Engineer: The surface our binder covers is a stretch of beta sheet and its neighboring loops on the cyclin-dependent kinases regulatory subunit. The binder is a helical miniprotein of 83 residues.

The target sequence is LNMSKKQIYYSDKYTDEEYEYRHVMLPKQMSKLVPTSHLMSEEEWRSLGVQQSQGWIHYMIHKPEPHILLFRRPLPKE

The starting binder is MSEKEIEEIVEKHTELLKKLSKKEIVEVLKKFKERYGLSEEEFHTLLTSAMMAVLGHASSPYYKEYGELVKELIEVIEEYLSR

Predicted complex (target, then binder):
């Protein structure tokens, strides 16, 4: 049922002046499921079991360990 | 870079980063990006790896590929901590 739920790790958020960031660590076994040729849409990363609010953008592939998903979203202005 | 050097770099990098808040990690890495002319990809790889190191998840593939750059980063972090 929830065979992999305990192994998806959601980092705390961190910010710069423009964006809020987080990384999400999938189980290493799922590395093969992460596309290497395109950034995932919301539908795609939700299909891997990632559960987070709308607005998060998969913005870069973490090449040293692709099962670590890099997310950011724009900070609210004002 | 040898396996022994990598282990020393991992230990030092992690030790220093744990002395910084998340805000300070972002600050010091932005200064490093500007000083060394890092690409966006390099910057975000370093930032992610720094946050992972604080969590105790040292990444052998990252340090093997980026170890020389991390040696420079360690010096910048030490400089920041000395302020």
């Amino acid at each position: 049922l929830n065979m992999s739920k305990k192994q998806i790790y959601y980092s705390d958020k961190y910010t710069d002046e423009e964006y809020e960031y987080r990384h999400v660590m999938l189980p290493k076994q799922m590395s093969k499921l992460v596309p290497t040729s395109h950034l995932m849409s919301e539908e795609e990363w939700r299909s891997l079991g990632v559960q987070q609010s709308q607005g998060w953008i998969h913005y870069m592939i973490h090449k040293p360990e692709p099962h670590i998903l890099l997310f950011r979203r724009p900070l609210p202005k004002e | 870079m040898s396996e022994k050097e990598i282990e020393e770099i991992v230990e030092k990098h992690t030790e220093l980063l744990k002395k910084l808040s998340k805000k300070e990690i972002v600050e010091v890495l932005k200064k490093f990006k500007e000083r060394y002319g890092l690409s966006e990809e390099e910057f975000h790889t370093l930032l992610t790896s720094a946050m992972m190191a604080v969590l105790g998840h040292a990444s052998s593939p990252y340090y093997k590929e980026y170890g020389e750059l991390v040696k420079e980063l360690i010096e910048v972090i030490e400089e920041y901590l000395s302020r």

How do they meet?

Analyst: The target's strands present Y21, H23, M25, I68 and L70, while its loops add aromatic, nonpolar and charged side chains. The binder's third helix lies across the sheet, its second helix meets the acidic target loop carrying D12 and D16, and its fourth sits near target P64. All structures and binding effects here are computed estimates, with no experimental test behind them.

Engineer: What does T48→W do in the binder's third helix?

Analyst: It is predicted to be severely damaging. T48 nestles against target H23, H62 and L70, whereas the tryptophan design cannot be placed reliably on the target. The large indole probably has no room between helix and sheet. The starting design remains the incumbent, our best so far.

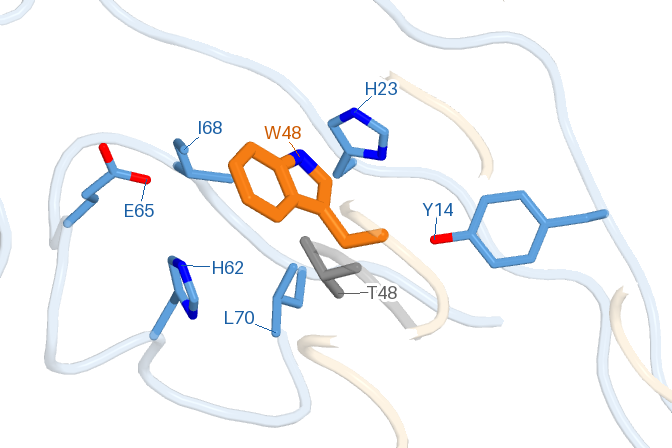
T48→W near target H23, H62 and L70, with the old side chain gray, the new one orange and target residues blue. Dashes in these pictures mark polar contacts in a single prediction; the text follows the consensus of the predictions, so the two can differ.

Engineer: How about H44→F + T48→V + M52→R, along the same helix?

Analyst: Predicted affinity is higher, and this becomes the incumbent. F44 still meets target Y21, Y59 and M60 but gives up the hydrogen bond to Y59. V48 keeps threonine's neighbors. R52 retains target H23 and I68, adding contact with M25 and a salt bridge to target E65. Binder H57 and Y62 lose touch with target M25 and P64, respectively. The new charge pair may help, but no mutation is isolated.

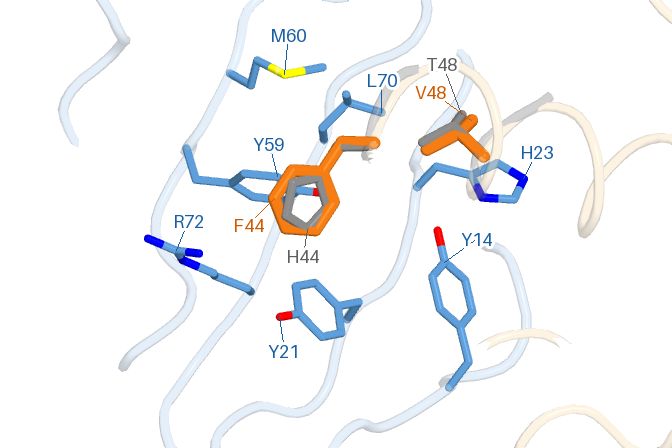
T48→V and H44→F beside target Y21, H23, Y59, M60 and L70.

Engineer: With those in place, what about E41→Y?

Analyst: That design is predicted to bind far more weakly. E41, early in the third helix, rests against target M60 and K63 and forms a salt bridge with the lysine. With tyrosine, no dependable binding arrangement emerges. Losing the negative charge, adding a bulky ring, or both could be responsible.

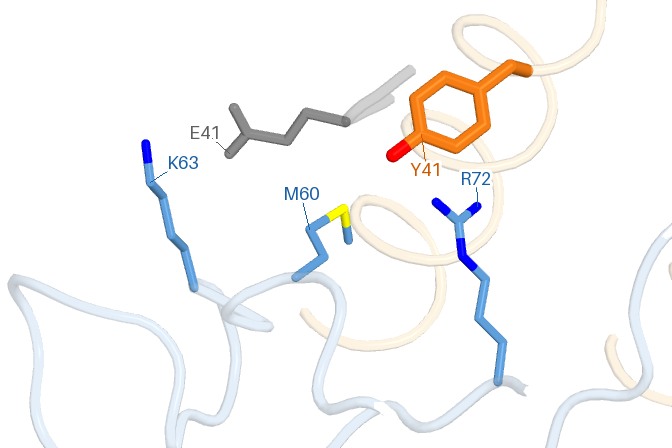
E41→Y laid onto the earlier design's pose, near target M60 and K63.

Engineer: And K22→Y + L47→Y + R52→M?

Analyst: Together they are predicted to impair binding greatly. In the incumbent, K22 and R52 form salt bridges with target D12 and E65, and both K22 and L47 touch target Y14. The mutations remove those positive charges and enlarge position 47, but the resulting complex is too uncertain to say which matters.

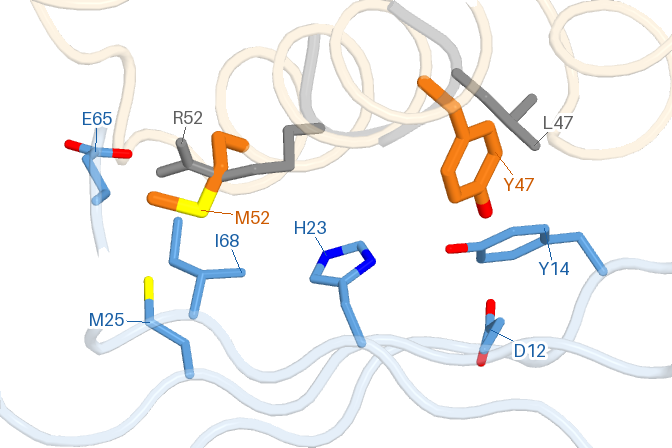
R52→M and L47→Y with target Y14, H23, E65 and I68.

Engineer: What happens with L55→R, at the far end of the third helix?

Analyst: It is predicted to improve binding and is carried forward. Leucine only grazes target Y9, while arginine forms a salt bridge with target D12. A long, positive side chain seems to suit this acidic edge, even though binder T45 loses its contact with target P64.

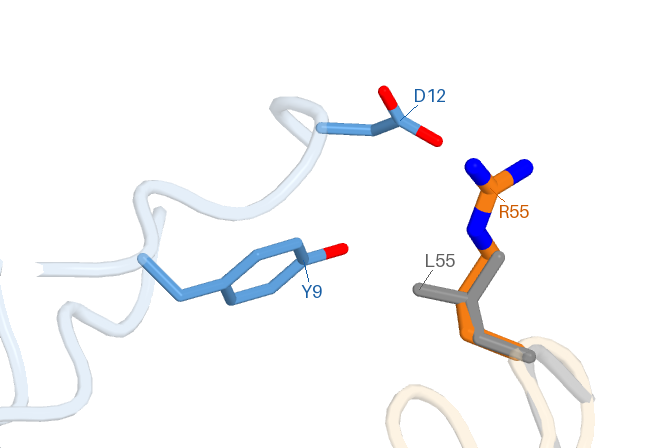
L55→R beside target Y9 and D12.

Engineer: How does F44→M compare with that incumbent?

Analyst: Its predicted affinity is much lower. Methionine touches the same target residues as phenylalanine, Y21, Y59 and M60, so the contacts alone don't explain the drop. A flat, rigid ring may fit against those tyrosines better than a flexible chain does.

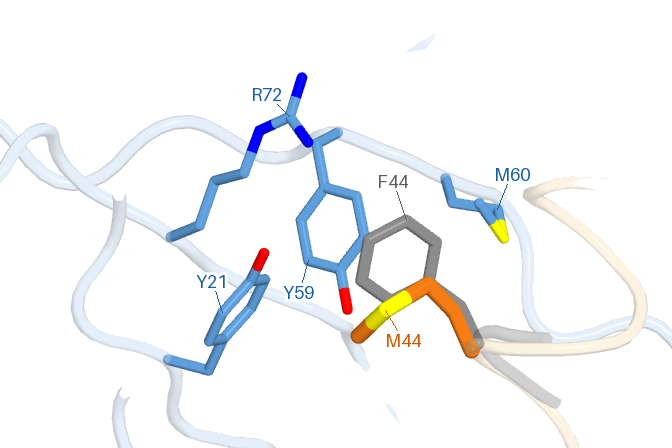
F44→M among target Y21, Y59 and M60.

Engineer: What comes of V26→L + E41→R + S59→K?

Analyst: The combination is predicted to be highly damaging. V26 lies against target D16, E41 pairs with target K63, and the binder's loop residue S59 hydrogen-bonds to target E65. The new design has no trustworthy placement. Arginine facing the target's lysine could be repulsive, although the other mutations may contribute.

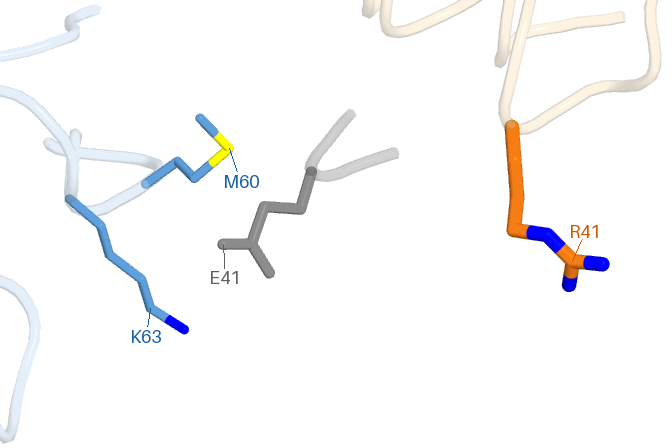
E41→R laid onto the earlier design's pose, beside target M60 and K63.

Engineer: And R55→A + P61→L + Y66→R?

Analyst: This design is predicted to bind much more weakly. Alanine cannot keep R55's salt bridge to target D12, while P61 and Y66, in the fourth helix, only brush target P64 beforehand. The lost bridge is a plausible cause, but replacing proline could also alter the helix, and the new contacts are unresolved.

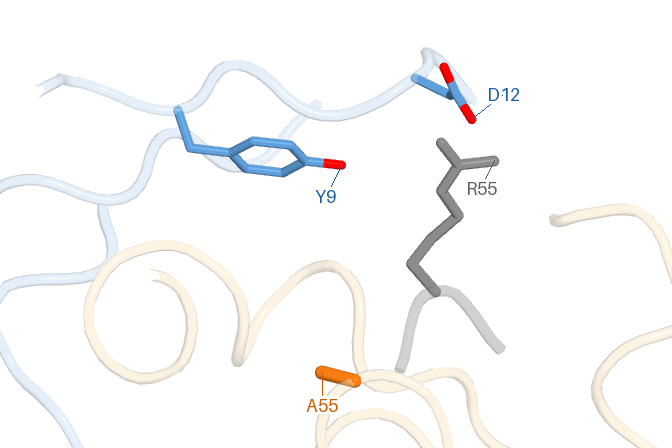
R55→A laid onto the earlier design's pose, near target Y9 and D12.

Engineer: What about K22→H + V26→R + E41→W?

Analyst: Predicted affinity is far lower. K22 and V26, on the second helix, contact target D12 and D16, and E41 pairs with target K63. How the altered binder would sit is unclear. It shares the loss of glutamate 41 with other weakened designs, which is suggestive without settling the cause.

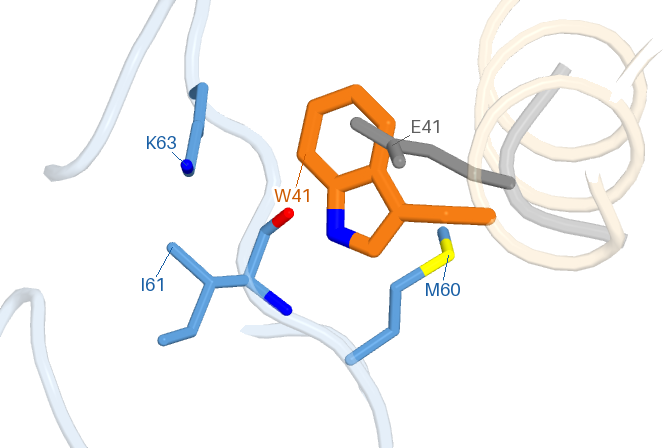
E41→W near target M60, I61 and K63.

Engineer: How does F44→M + V48→A + Y62→W fare?

Analyst: It is predicted to impair binding severely, and no convincing complex emerges. Methionine at 44 is already unfavorable alone, and alanine may leave a gap where V48 meets target H23 and L70. Binder Y62 has no consistent target contact in the incumbent, so tryptophan's part is unknown.

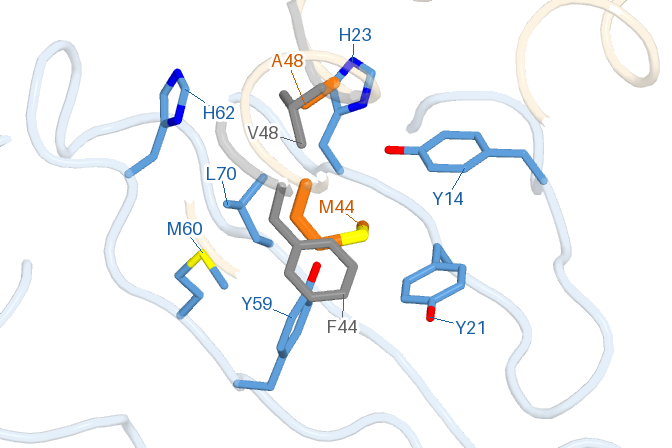
F44→M and V48→A facing target Y21, H23, Y59 and L70.

Engineer: What about R52→M + E65→M, changing the binder's own E65?

Analyst: That design is predicted to bind more tightly and becomes the incumbent. M52 keeps target H23 and I68 but loses the salt bridge to target E65. In the fourth helix, M65 settles against target P64, which the glutamate hardly reaches. Binder T45, H57 and P61 gain contacts with target P64, M25 and E65, respectively, while V26 loses target D16. Nonpolar packing around the target's proline may be the benefit, though the mutations aren't separated.

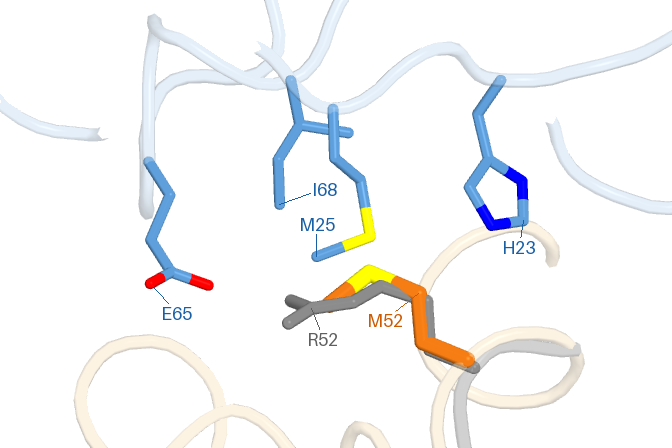
R52→M among target H23, M25, E65 and I68.

Engineer: From there, what does F44→W + M51→S do?

Analyst: The pair is predicted to be very damaging. F44 fits against target Y21, Y59 and M60, and M51 covers target Y14; their replacements cannot be located with confidence. Tryptophan may be too large, and serine too short and polar to cover a tyrosine ring.

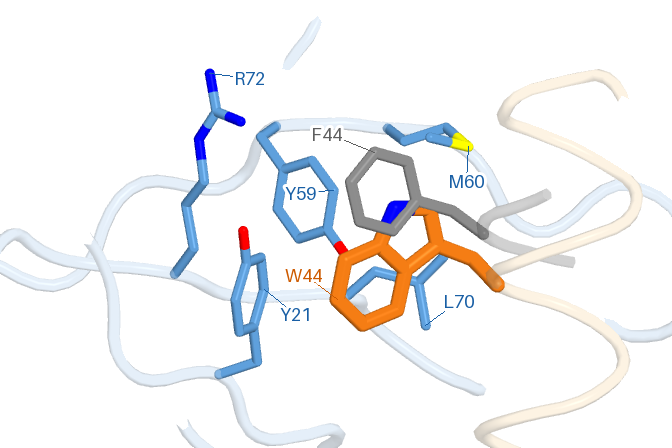
F44→W beside target Y21, Y59 and M60.

Engineer: And S49→T + S59→P?

Analyst: Predicted affinity is lower. Binder position 49 only skims target H62 with either side chain. Proline at 59 loses serine's hydrogen bond to target E65 and makes no lasting contact in its place. That loss, or a stiffer loop, may outweigh the contact M52 gains with target M25.

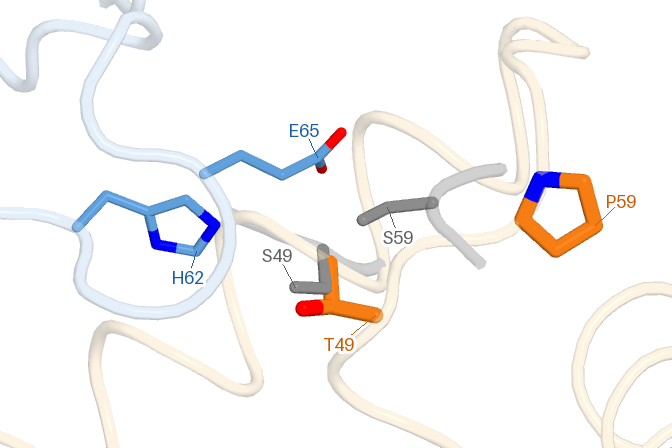
S49→T and S59→P with target H62 and E65.

Engineer: What does E41→W do on its own?

Analyst: It is predicted to impair binding. Tryptophan still lies against target M60 and K63, but the salt bridge is gone. This suggests that packing alone doesn't replace a negative charge opposite that lysine.

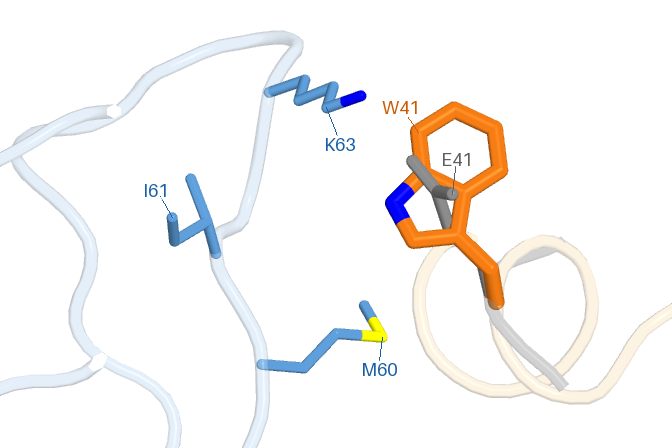
E41→W alongside target M60, I61 and K63.

Engineer: How about F44→H + H57→R + P61→K?

Analyst: This design is predicted to bind more weakly. H44 keeps phenylalanine's neighbors. In the binder's loop, R57 retains target Y9 but loses M25. K61 trades contact with target E65 for contact with P64, including a hydrogen bond to its backbone. The lost packing might matter, but the contacts don't single out a cause.

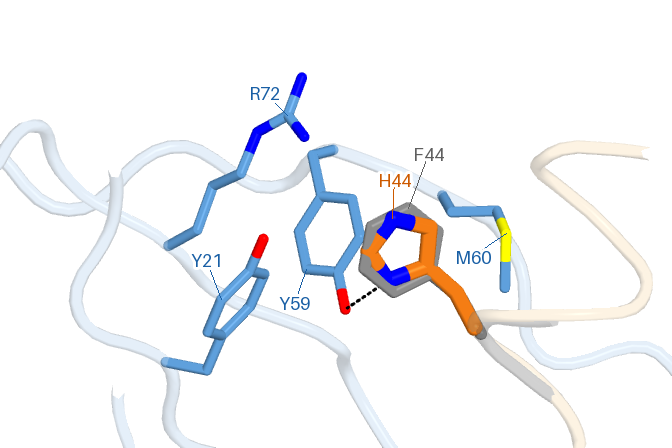
F44→H among target Y21, Y59 and M60.

Engineer: And V48→T alone?

Analyst: It is predicted to be tolerated, with affinity about unchanged, so the incumbent stays. Both side chains contact target H23, H62 and L70. They have similar branched shapes, which suggests that size matters more than polarity here.

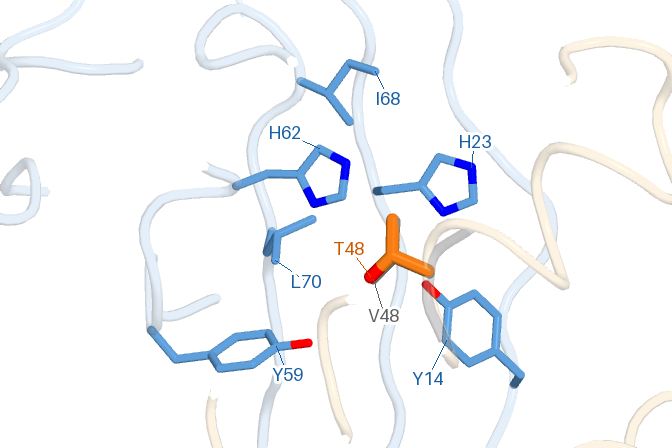
V48→T facing target H23, H62 and L70.

Engineer: What happens with K22→Y + V26→Y + F44→M?

Analyst: The set is predicted to be damaging. Y22 exchanges a hydrogen bond to the backbone of target K13 for contact with Y14, position 26 stays marginal, and M44 loses target Y59. Binder M51 and M52 gain contacts, but E41 and H57 shed some, and K30 loses its salt bridge to target D16. Methionine at 44 is a reasonable suspect, given its effect alone.

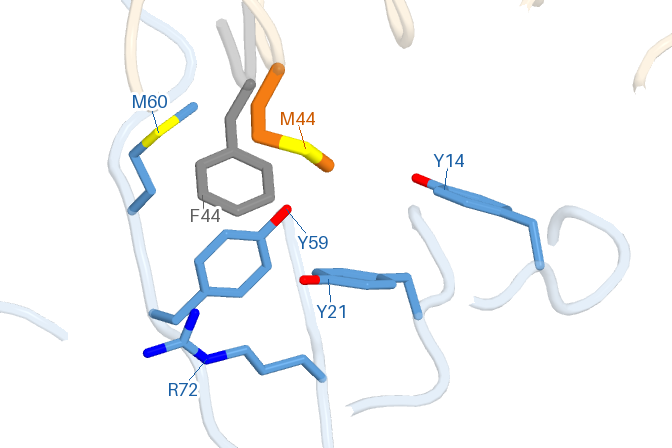
F44→M near target Y14, Y21, Y59 and M60.

Engineer: What about F44→H + L46→F + V48→T?

Analyst: The combination is predicted to be advantageous, making it the incumbent. H44 keeps target Y21, Y59 and M60, and here adds a hydrogen bond to Y59. T48 keeps valine's contacts, and V26 regains target D16. Neither residue at 46 steadily touches the target, so any effect there is probably indirect. The hydrogen bond, absent from the earlier F44→H design, may help, but its effect can't be separated from that of F46.

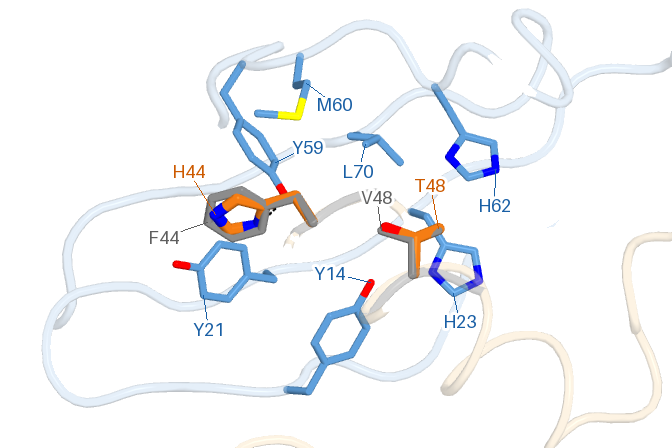
V48→T and F44→H with target Y21, H23, Y59, M60 and L70.

Engineer: And E40→N + E41→Q + M51→G?

Analyst: Predicted affinity is much lower, and the binder's placement becomes uncertain. E40 scarcely reaches target M60, but E41 pairs with target K63 and M51 covers target Y14. Glutamine removes the charge, while glycine removes the side chain and may loosen the helix. Any of these could contribute.

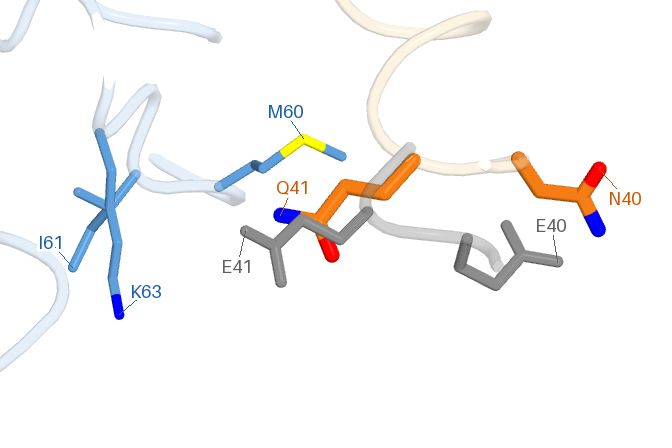
E41→Q and E40→N near target M60, I61 and K63.

Engineer: Which design ranks highest overall?

Analyst: The incumbent, whose sequence is MSEKEIEEIVEKHTELLKKLSKKEIVEVLKKFKERYGLSEEEFHTFLTSAMMAVRGHASSPYYKMYGELVKELIEVIEEYLSR

It is predicted to bind far more tightly than the start, and its interface is modeled with confidence. It differs by L46→F + L55→R + E65→M, since positions 44, 48 and 52 are back to their starting residues.

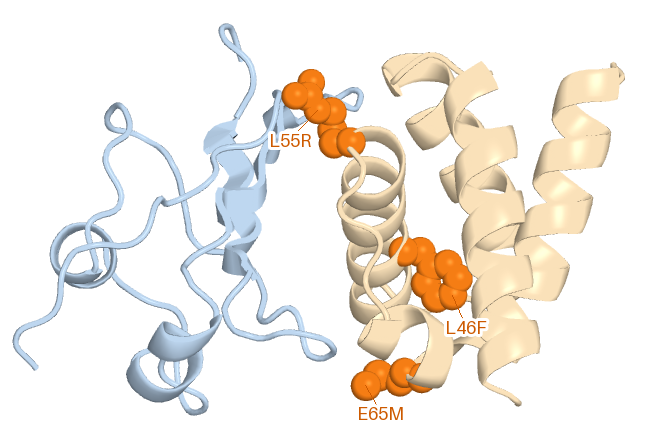
The final complex, with the target pale blue, the binder pale orange and side chains that differ from the start as orange spheres.

Engineer: So what does this target want from a binder?

Analyst: The predictions favor a closely fitted third helix. At binder 44 they favor a modest ring, histidine or phenylalanine, against target Y21, Y59 and M60. At 48 they favor small, branched threonine or valine against target H23, H62 and L70. In the best design, nonpolar L47 and M51 cover target Y14, and M52 meets target H23 and I68.

Around that center, they favor complementary charges: glutamate at 41 for target K63 and arginine at 55 for target D12, with binder K30 also pairing with target D16 and E17. Methionine at 65 against target P64 and serine at 59 bonding to target E65 look useful, though that evidence comes from combined mutations. The predictions argue against tryptophan at 48, methionine at 44 and giving up the negative charge at 41, and more tentatively against enlarging the ring at 44 or shrinking M51.